# Recognizing a DUF4265 domain with a minibinder

The DUF4265 domain-containing protein from Corynebacterium presents a chemically mixed site. Strand backbones offer hydrogen bonds, while hydrophobic side chains lie among acidic ones. A partner must cover the nonpolar surface without leaving polar groups deprived of both water and bonding partners.

Target sequence: MPGVDTEELAADDLGEGQFVIRSIPFVDTHLALGDIVACVRVDGRWCVDSVTARGGNSTLRVLPGAVDVVSPLEQLGCRVETGPAGLIAVNVGPDAPVSGIGEWLTGLAAEGLIDVSPGYLASRE

Starting minibinder, 92 residues: PRPIEITLSFEGGELRIRVDEPPDATRPQRETAESWVELIRFLLRAFRRRGYSPEETMAIIERVFRERLAPRDPPEAGEHVISRRMPRIYFQ

Folding the sequences together gives this model.
């Protein structure tokens, strides 16, 4: 079976090889929704070369159980994208209550009700 | 440059993760490979804790990576698809 080696992300073209990311990375942990990236043309595709500017967003990957985490996350202003096998990717914006969300999800994970894995985590500078 | 290769395989009834680094692997390549290994371990623990067999868990992990790493929908008007090149992962 051939291997796989590329995550594709939706993006808007800003011109001059610059793009803004418009989907939540599920696999990559170095990019986030809303980041502006410089891309280069490789084999007929735009490939990410570097981050030009951060959008201030963080990513969490969650495998929920019977507990509905999506509705409360969306009510708090998070964007949620559903992936395969029930895995979800959660975007936490720069103005979202990150510590409260983190405490809540960590509590559910400690009870065995969900599983959580961080993706890219924005820093406060 | 040669990619770092990650192999998820089934040996003796257990799932194993092997990472093959070329001698010229860069620090960014190693960091990215580590993040993929972390996601694989996360999924392994999560699905095994839910009672899935090693075989079922490997199939789920493969589905996650292949479905996330393949184009699904045509882009919307004005949208583009950009590629993040990563380590190469094999399922055996």
């Amino acid at each position: 079976m051939p291997g796989v080696d590329t995550e594709e992300l939706a993006a808007d073209d800003l011109g001059e090889g610059q793009f803004v990311i418009r989907s939540i990375p599920f696999v990559d942990t170095h990019l986030a929704l809303g980041d502006i990236v410089a891309c280069v043309r490789v084999d007929g595709r735009w490939c990410v070369d570097s981050v030009t500017a951060r959008g201030g967003n963080s990513t969490l990957r969650v495998l929920p159980g019977a507990v509905d985490v999506v509705s409360p996350l969306e009510q708090l202003g998070c964007r949620v994208e559903t992936g395969p096998a029930g895995l979800i990717a959660v975007n936490v914006g720069p103005d979202a209550p990150v510590s409260g969300i983190g405490e809540w999800l960590t509590g559910l994970a400690a009870e065995g009700l969900i599983d959580v894995s961080p993706g890219y985590l924005a820093s406060r500078e | 440059p040669r990619p770092i290769e990650i192999t998820l395989s089934f040996e003796g009834g257990e799932l194993r993760i092997r990472v093959d680094e070329p001698p010229d692997a860069t620090r960014p390549q190693r960091e990215t490979a580590e993040s993929w290994v972390e996601l694989i371990r996360f999924l392994l623990r999560a699905f095994r804790r839910r009672g899935y067999s090693p075989e079922e868990t490997m199939a789920i992990i493969e589905r996650v990576f292949r479905e996330r790493l393949a184009p699904r929908d045509p882009p919307e008007a004005g949208e583009h698809v950009i590629s993040r090149r990563m380590p190469r992962i094999y399922f055996q």

All structures and binding effects described here are computed, not measured. Each mutant is compared with the parent sequence, meaning the best design so far. Edits always refer to binder residues.

## V81T

V81, in binder strand 3, rests against target E8. Versus the parent sequence, the V81T mutant is predicted to be an equally good binder. Threonine keeps the contact, and binder S83 gains a hydrogen bond to the same glutamate. The similar branched shapes of valine and threonine may make them interchangeable here.

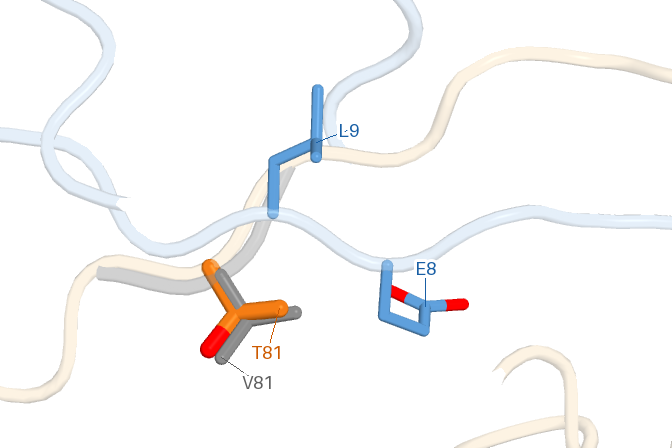
V81T beside target E8 and L9, with the old side chain gray, the new one orange and target residues blue. Throughout, dashed lines are the polar contacts of just the one model drawn; the description keeps to bonds found in a majority of the models.

## R85K

R85, in strand 3, touches target C47 and lies near the like charge of target R45. The R85K mutant, set against the parent sequence, is modelled as an equivalent binder. Lysine exchanges those neighbors for a salt bridge to target D5, so better electrostatics may offset lost packing.

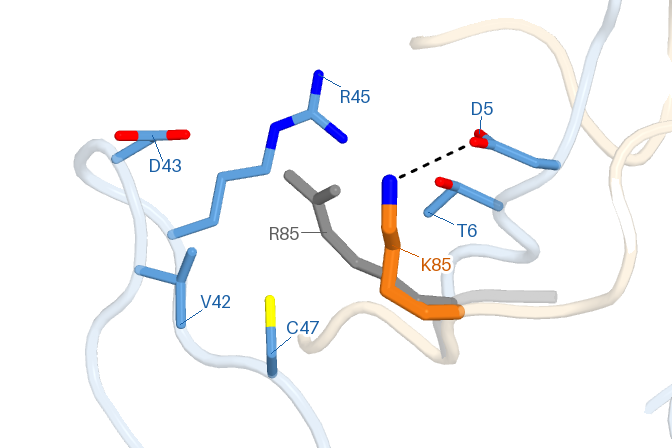
R85K with target D5, R45 and C47.

## R63Q

R63, in helix 2, leans on target A85. With R63Q, predicted binding stays put. Glutamine meets target P84 instead, suggesting that the positive charge is dispensable.

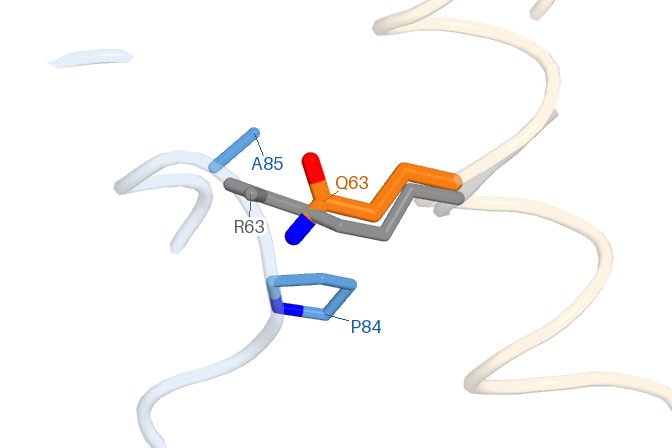
R63Q with target P84 and A85.

## G78A

G78 sits in a loop and has no lasting target contact. Versus the parent sequence, G78A is expected to bind equally well. Alanine also stays clear of the target, which probably explains the tolerance.

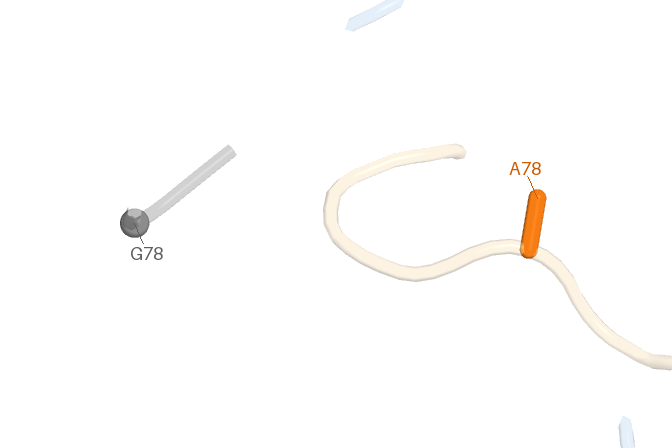
G78A, with the old binder overlaid on the new pose and no target residue near enough to draw.

## I82L

I82, in strand 3, pairs its backbone with target L9 and nestles among target L9, A11, F19, C39, W46 and V48. The I82L mutant is computed to be equivalent to the parent sequence. Leucine loses side-chain contact with target L9 and W46, but the retained backbone bond and remaining hydrophobic packing apparently suffice.

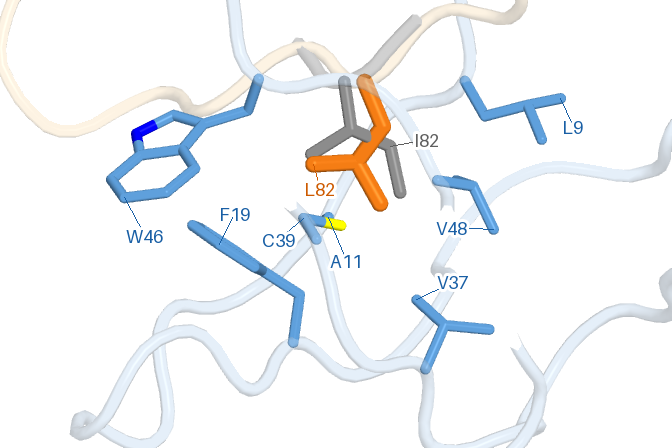
I82L among target L9, A11, F19, C39, W46 and V48.

## F91D

F91, in strand 4, only grazes target V4. For F91D, modelled binding holds steady. Aspartate merely brushes target M1, and so peripheral a position can probably keep its new charge in water.

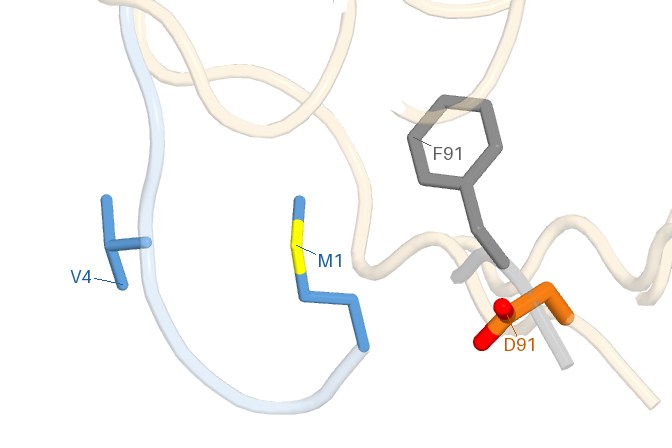
F91D with target M1 and V4.

## R66A

R66, in helix 2, hydrogen-bonds to the backbone of target P2 and touches target V4. Versus the parent sequence, R66A is predicted to bind just as well. Alanine gives up both contacts, implying that this hold on the target's N-terminus contributes little.

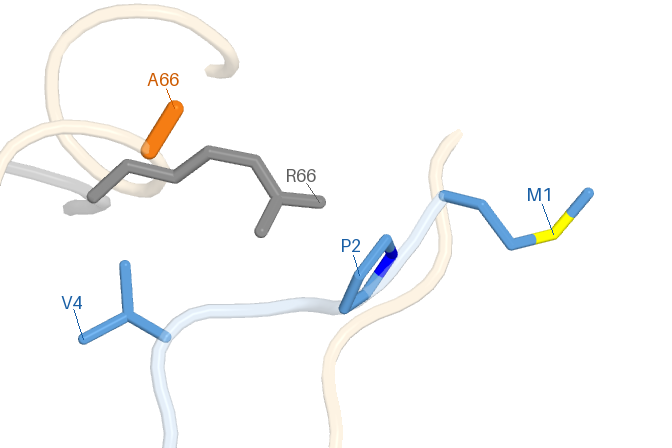
R66A with target M1, P2 and V4.

## E62A

E62, also in helix 2, makes no persistent target contact. Set against the parent sequence, E62A is an equivalent binder in the model. Alanine finds no partner either, consistent with a position outside the interface.

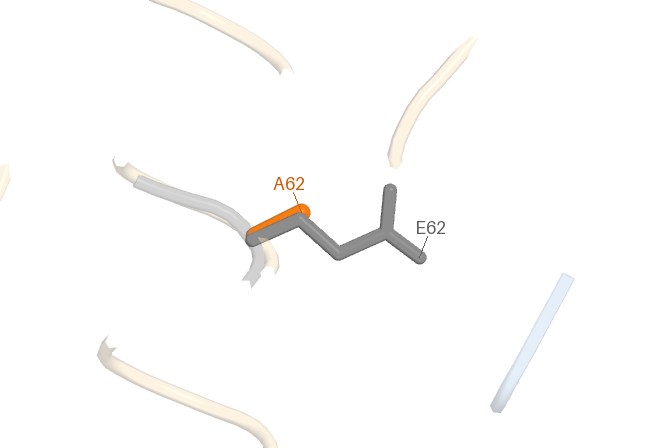
E62A, with no target residue close enough to show.

## L69F

L69, in helix 2, lies against target V4, T6, E7 and V27. With L69F, predicted binding goes up, and this mutant becomes the parent sequence.

Phenylalanine keeps only target E7 and V27 as partners. Elsewhere, binder S35 shifts its packing from target T29 to V27, binder R84 reaches target V48, and binder R66 loses its bond to target P2. The broad, rigid ring may cover the nonpolar surface around target V27 better or reseat neighboring residues, though the contacts alone do not establish the cause.

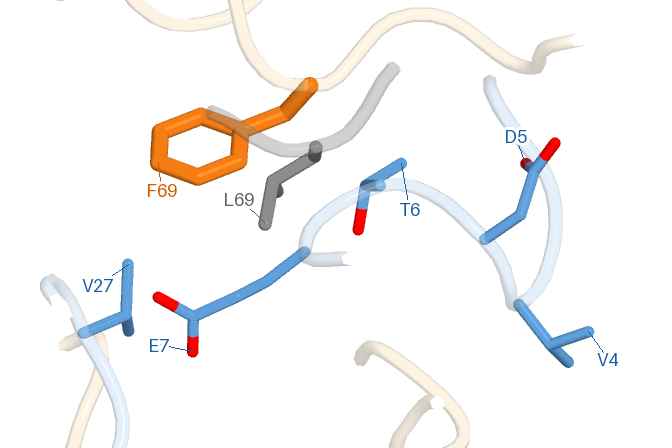
L69F with target V4, D5, T6, E7 and V27.

## E38H

E38, in helix 1, makes glancing contact with target T29. Versus the new parent sequence, E38H is expected to be an equally good binder. Histidine has no stable target contact, and there was probably little to lose.

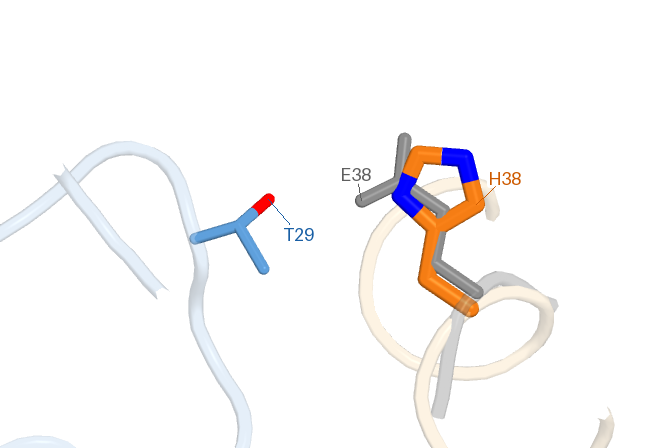
E38H near target T29.

## F42I

F42, in helix 1, spreads across target L63, D115, V116 and S117. The F42I mutant, set against the parent sequence, is predicted to be a far weaker binder.

Isoleucine retains only target S117, and contacts also shift around binder E31 and S35, earlier in the helix. A shorter, branched side chain probably cannot span the strand surface that the flat ring covers, even though both are hydrophobic. Phenylalanine is kept.

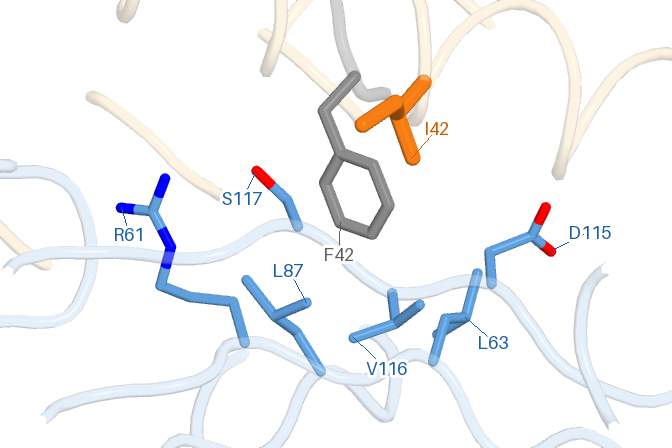
F42I with target L63, D115, V116 and S117.

## I89F

I89, in strand 4, has no lasting target contact in the parent sequence. With I89F, computed binding is essentially unchanged. The ring skims target M1, P2 and G3, presumably burying too little surface to matter.

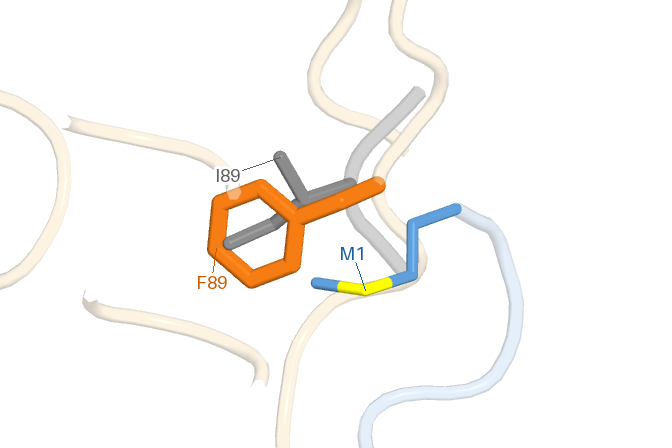
I89F near target M1.

## E31L

E31, in helix 1, rests on target H30. Versus the parent sequence, E31L is predicted to be the weaker binder. Leucine still touches the histidine, so proximity alone seems insufficient. A carboxylate may complement the polar imidazole ring and surrounding water better than a hydrocarbon does. Glutamate stays.

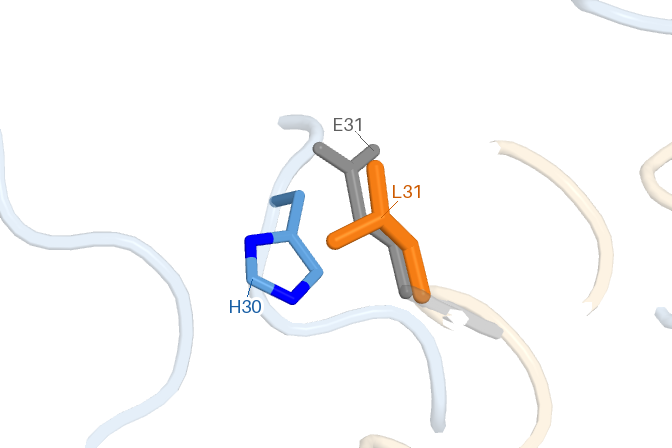
E31L beside target H30.

## R72K

R72 lies in a loop without a steady target partner. Set against the parent sequence, R72K is modelled as an equivalent binder. Lysine preserves the charge and likewise stays unengaged, so the target probably sees little difference.

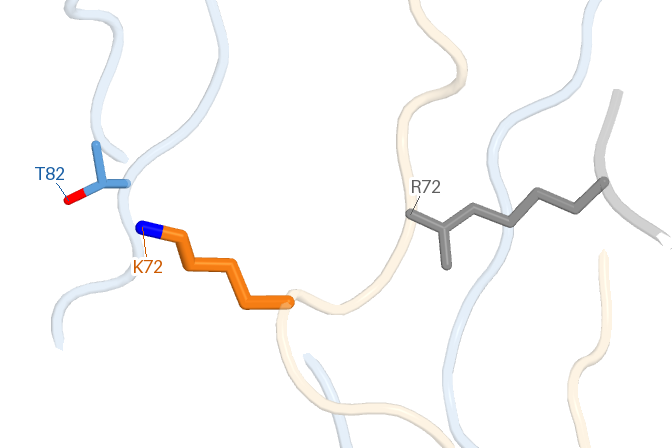
R72K near target T82, with the old binder overlaid on the new pose.

## P28S

P28, in binder helix 1, touches target D49. For P28S, expected binding stays level. Serine leaves that contact and only brushes target V48, suggesting that the proline's packing is expendable.

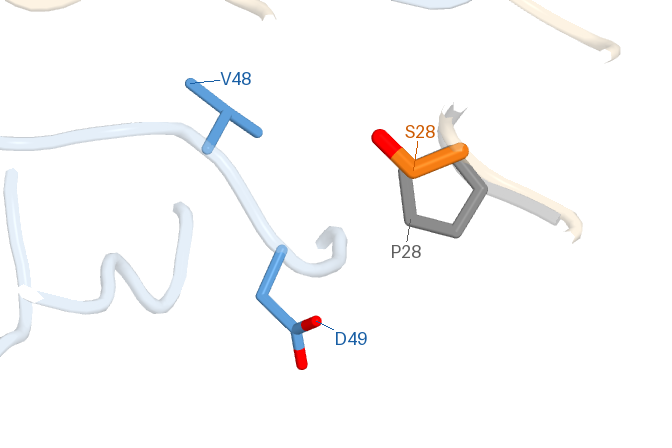
P28S with target V48 and D49.

## W36A

W36, in helix 1, presses on target V27. Versus the parent sequence, W36A is predicted to be the stronger binder, and it joins L69F in the parent sequence.

Alanine hardly reaches target V27, but binder F65 now does. Binder S35 moves back onto target T29 and gains a hydrogen bond to target H30, while binder F69 loses contact with target E7. The bulky indole may have crowded this region, so that its removal lets other residues settle against the target loop.

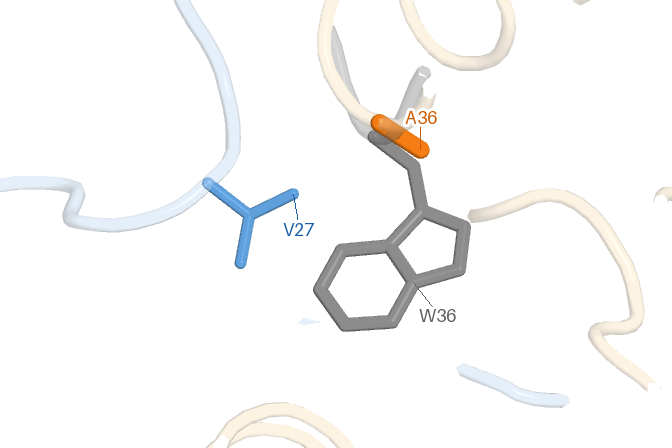
W36A beside target V27.

## P28Q

In this parent sequence, binder P28 no longer has a persistent target contact. The P28Q mutant is computed to be an equivalent binder. Glutamine touches target D49 and hydrogen-bonds to its backbone, while binder S35 loses its bond to target H30. Since serine is also tolerated, this position appears to have little influence.

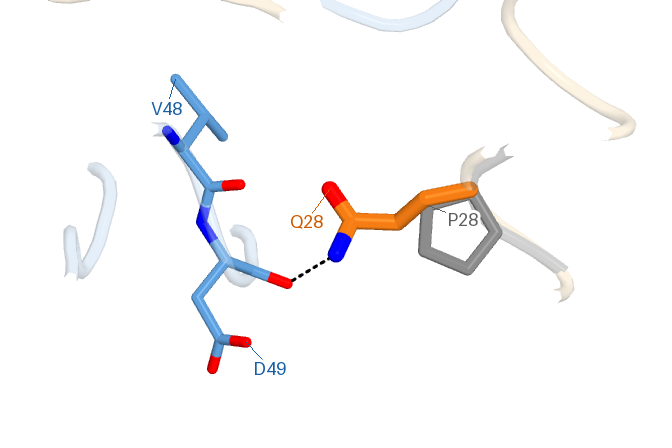
P28Q with target V48 and D49.

## R84M

R84, in strand 3, pairs its backbone with target E7, lies against target D28 and L31, and forms a salt bridge with that aspartate. With R84M, predicted binding goes down.

Methionine preserves the backbone bond and the packing, and adds side-chain contact with target E7 and V48. It cannot form the salt bridge, however, and the extra packing probably fails to repay covering a carboxylate without a countercharge. Arginine is retained.

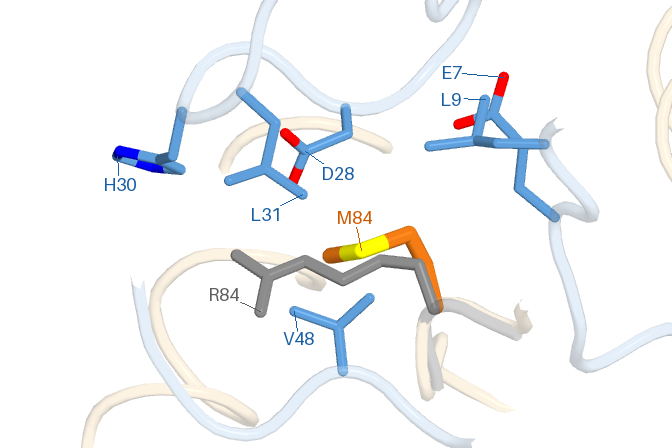
R84M with target E7, D28, L31 and V48.

## F47Y

F47, in helix 1, sits against target L63. Versus the parent sequence, F47Y is expected to bind equally well. Tyrosine maintains the contact, suggesting that the shared ring does the work and the hydroxyl is simply accommodated.

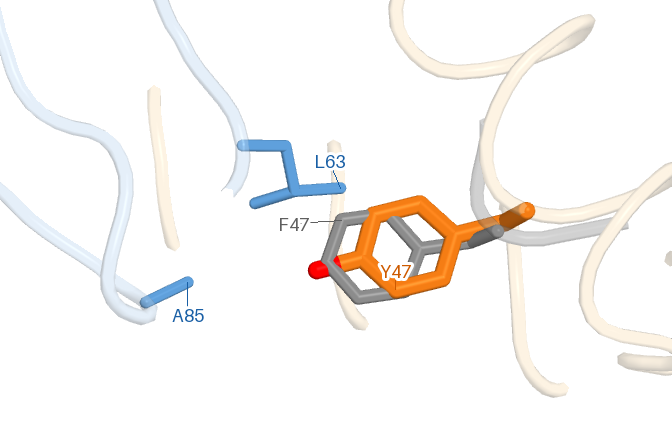
F47Y with target L63 and A85.

## The resulting design and its interface

The best design is L69F+W36A, predicted to bind far better than the start. No other edit is carried forward.

Final sequence: PRPIEITLSFEGGELRIRVDEPPDATRPQRETAESAVELIRFLLRAFRRRGYSPEETMAIIERVFRERFAPRDPPEAGEHVISRRMPRIYFQ

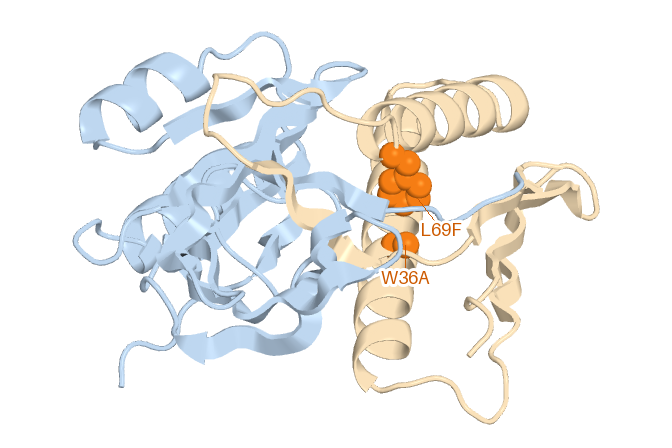
The final complex, with the target pale blue, the binder pale orange and the side chains changed by L69F+W36A as orange spheres.

The confidently modelled interface joins backbone pairing to helix packing. Binder H80, I82 and R84 hydrogen-bond along target A11, L9 and E7, with I82 filling a hydrophobic pocket that also accepts leucine. Binder F42 covers target D115 to S117, while binder R49 and R50 form salt bridges to target D115, although no mutant tests those two arginines.

The predictions favor an aromatic ring at binder position 42, arginine at 84 opposite target D28, and glutamate at 31 beside target H30. Around target V27, they favor phenylalanine at binder position 69 together with a small residue at 36. They are largely indifferent to the edits tried at peripheral positions, including those facing the first few target residues. They disfavor tryptophan at binder position 36 alongside F69, a shorter branched side chain at 42, and nonpolar replacements for the charged residues at 31 and 84.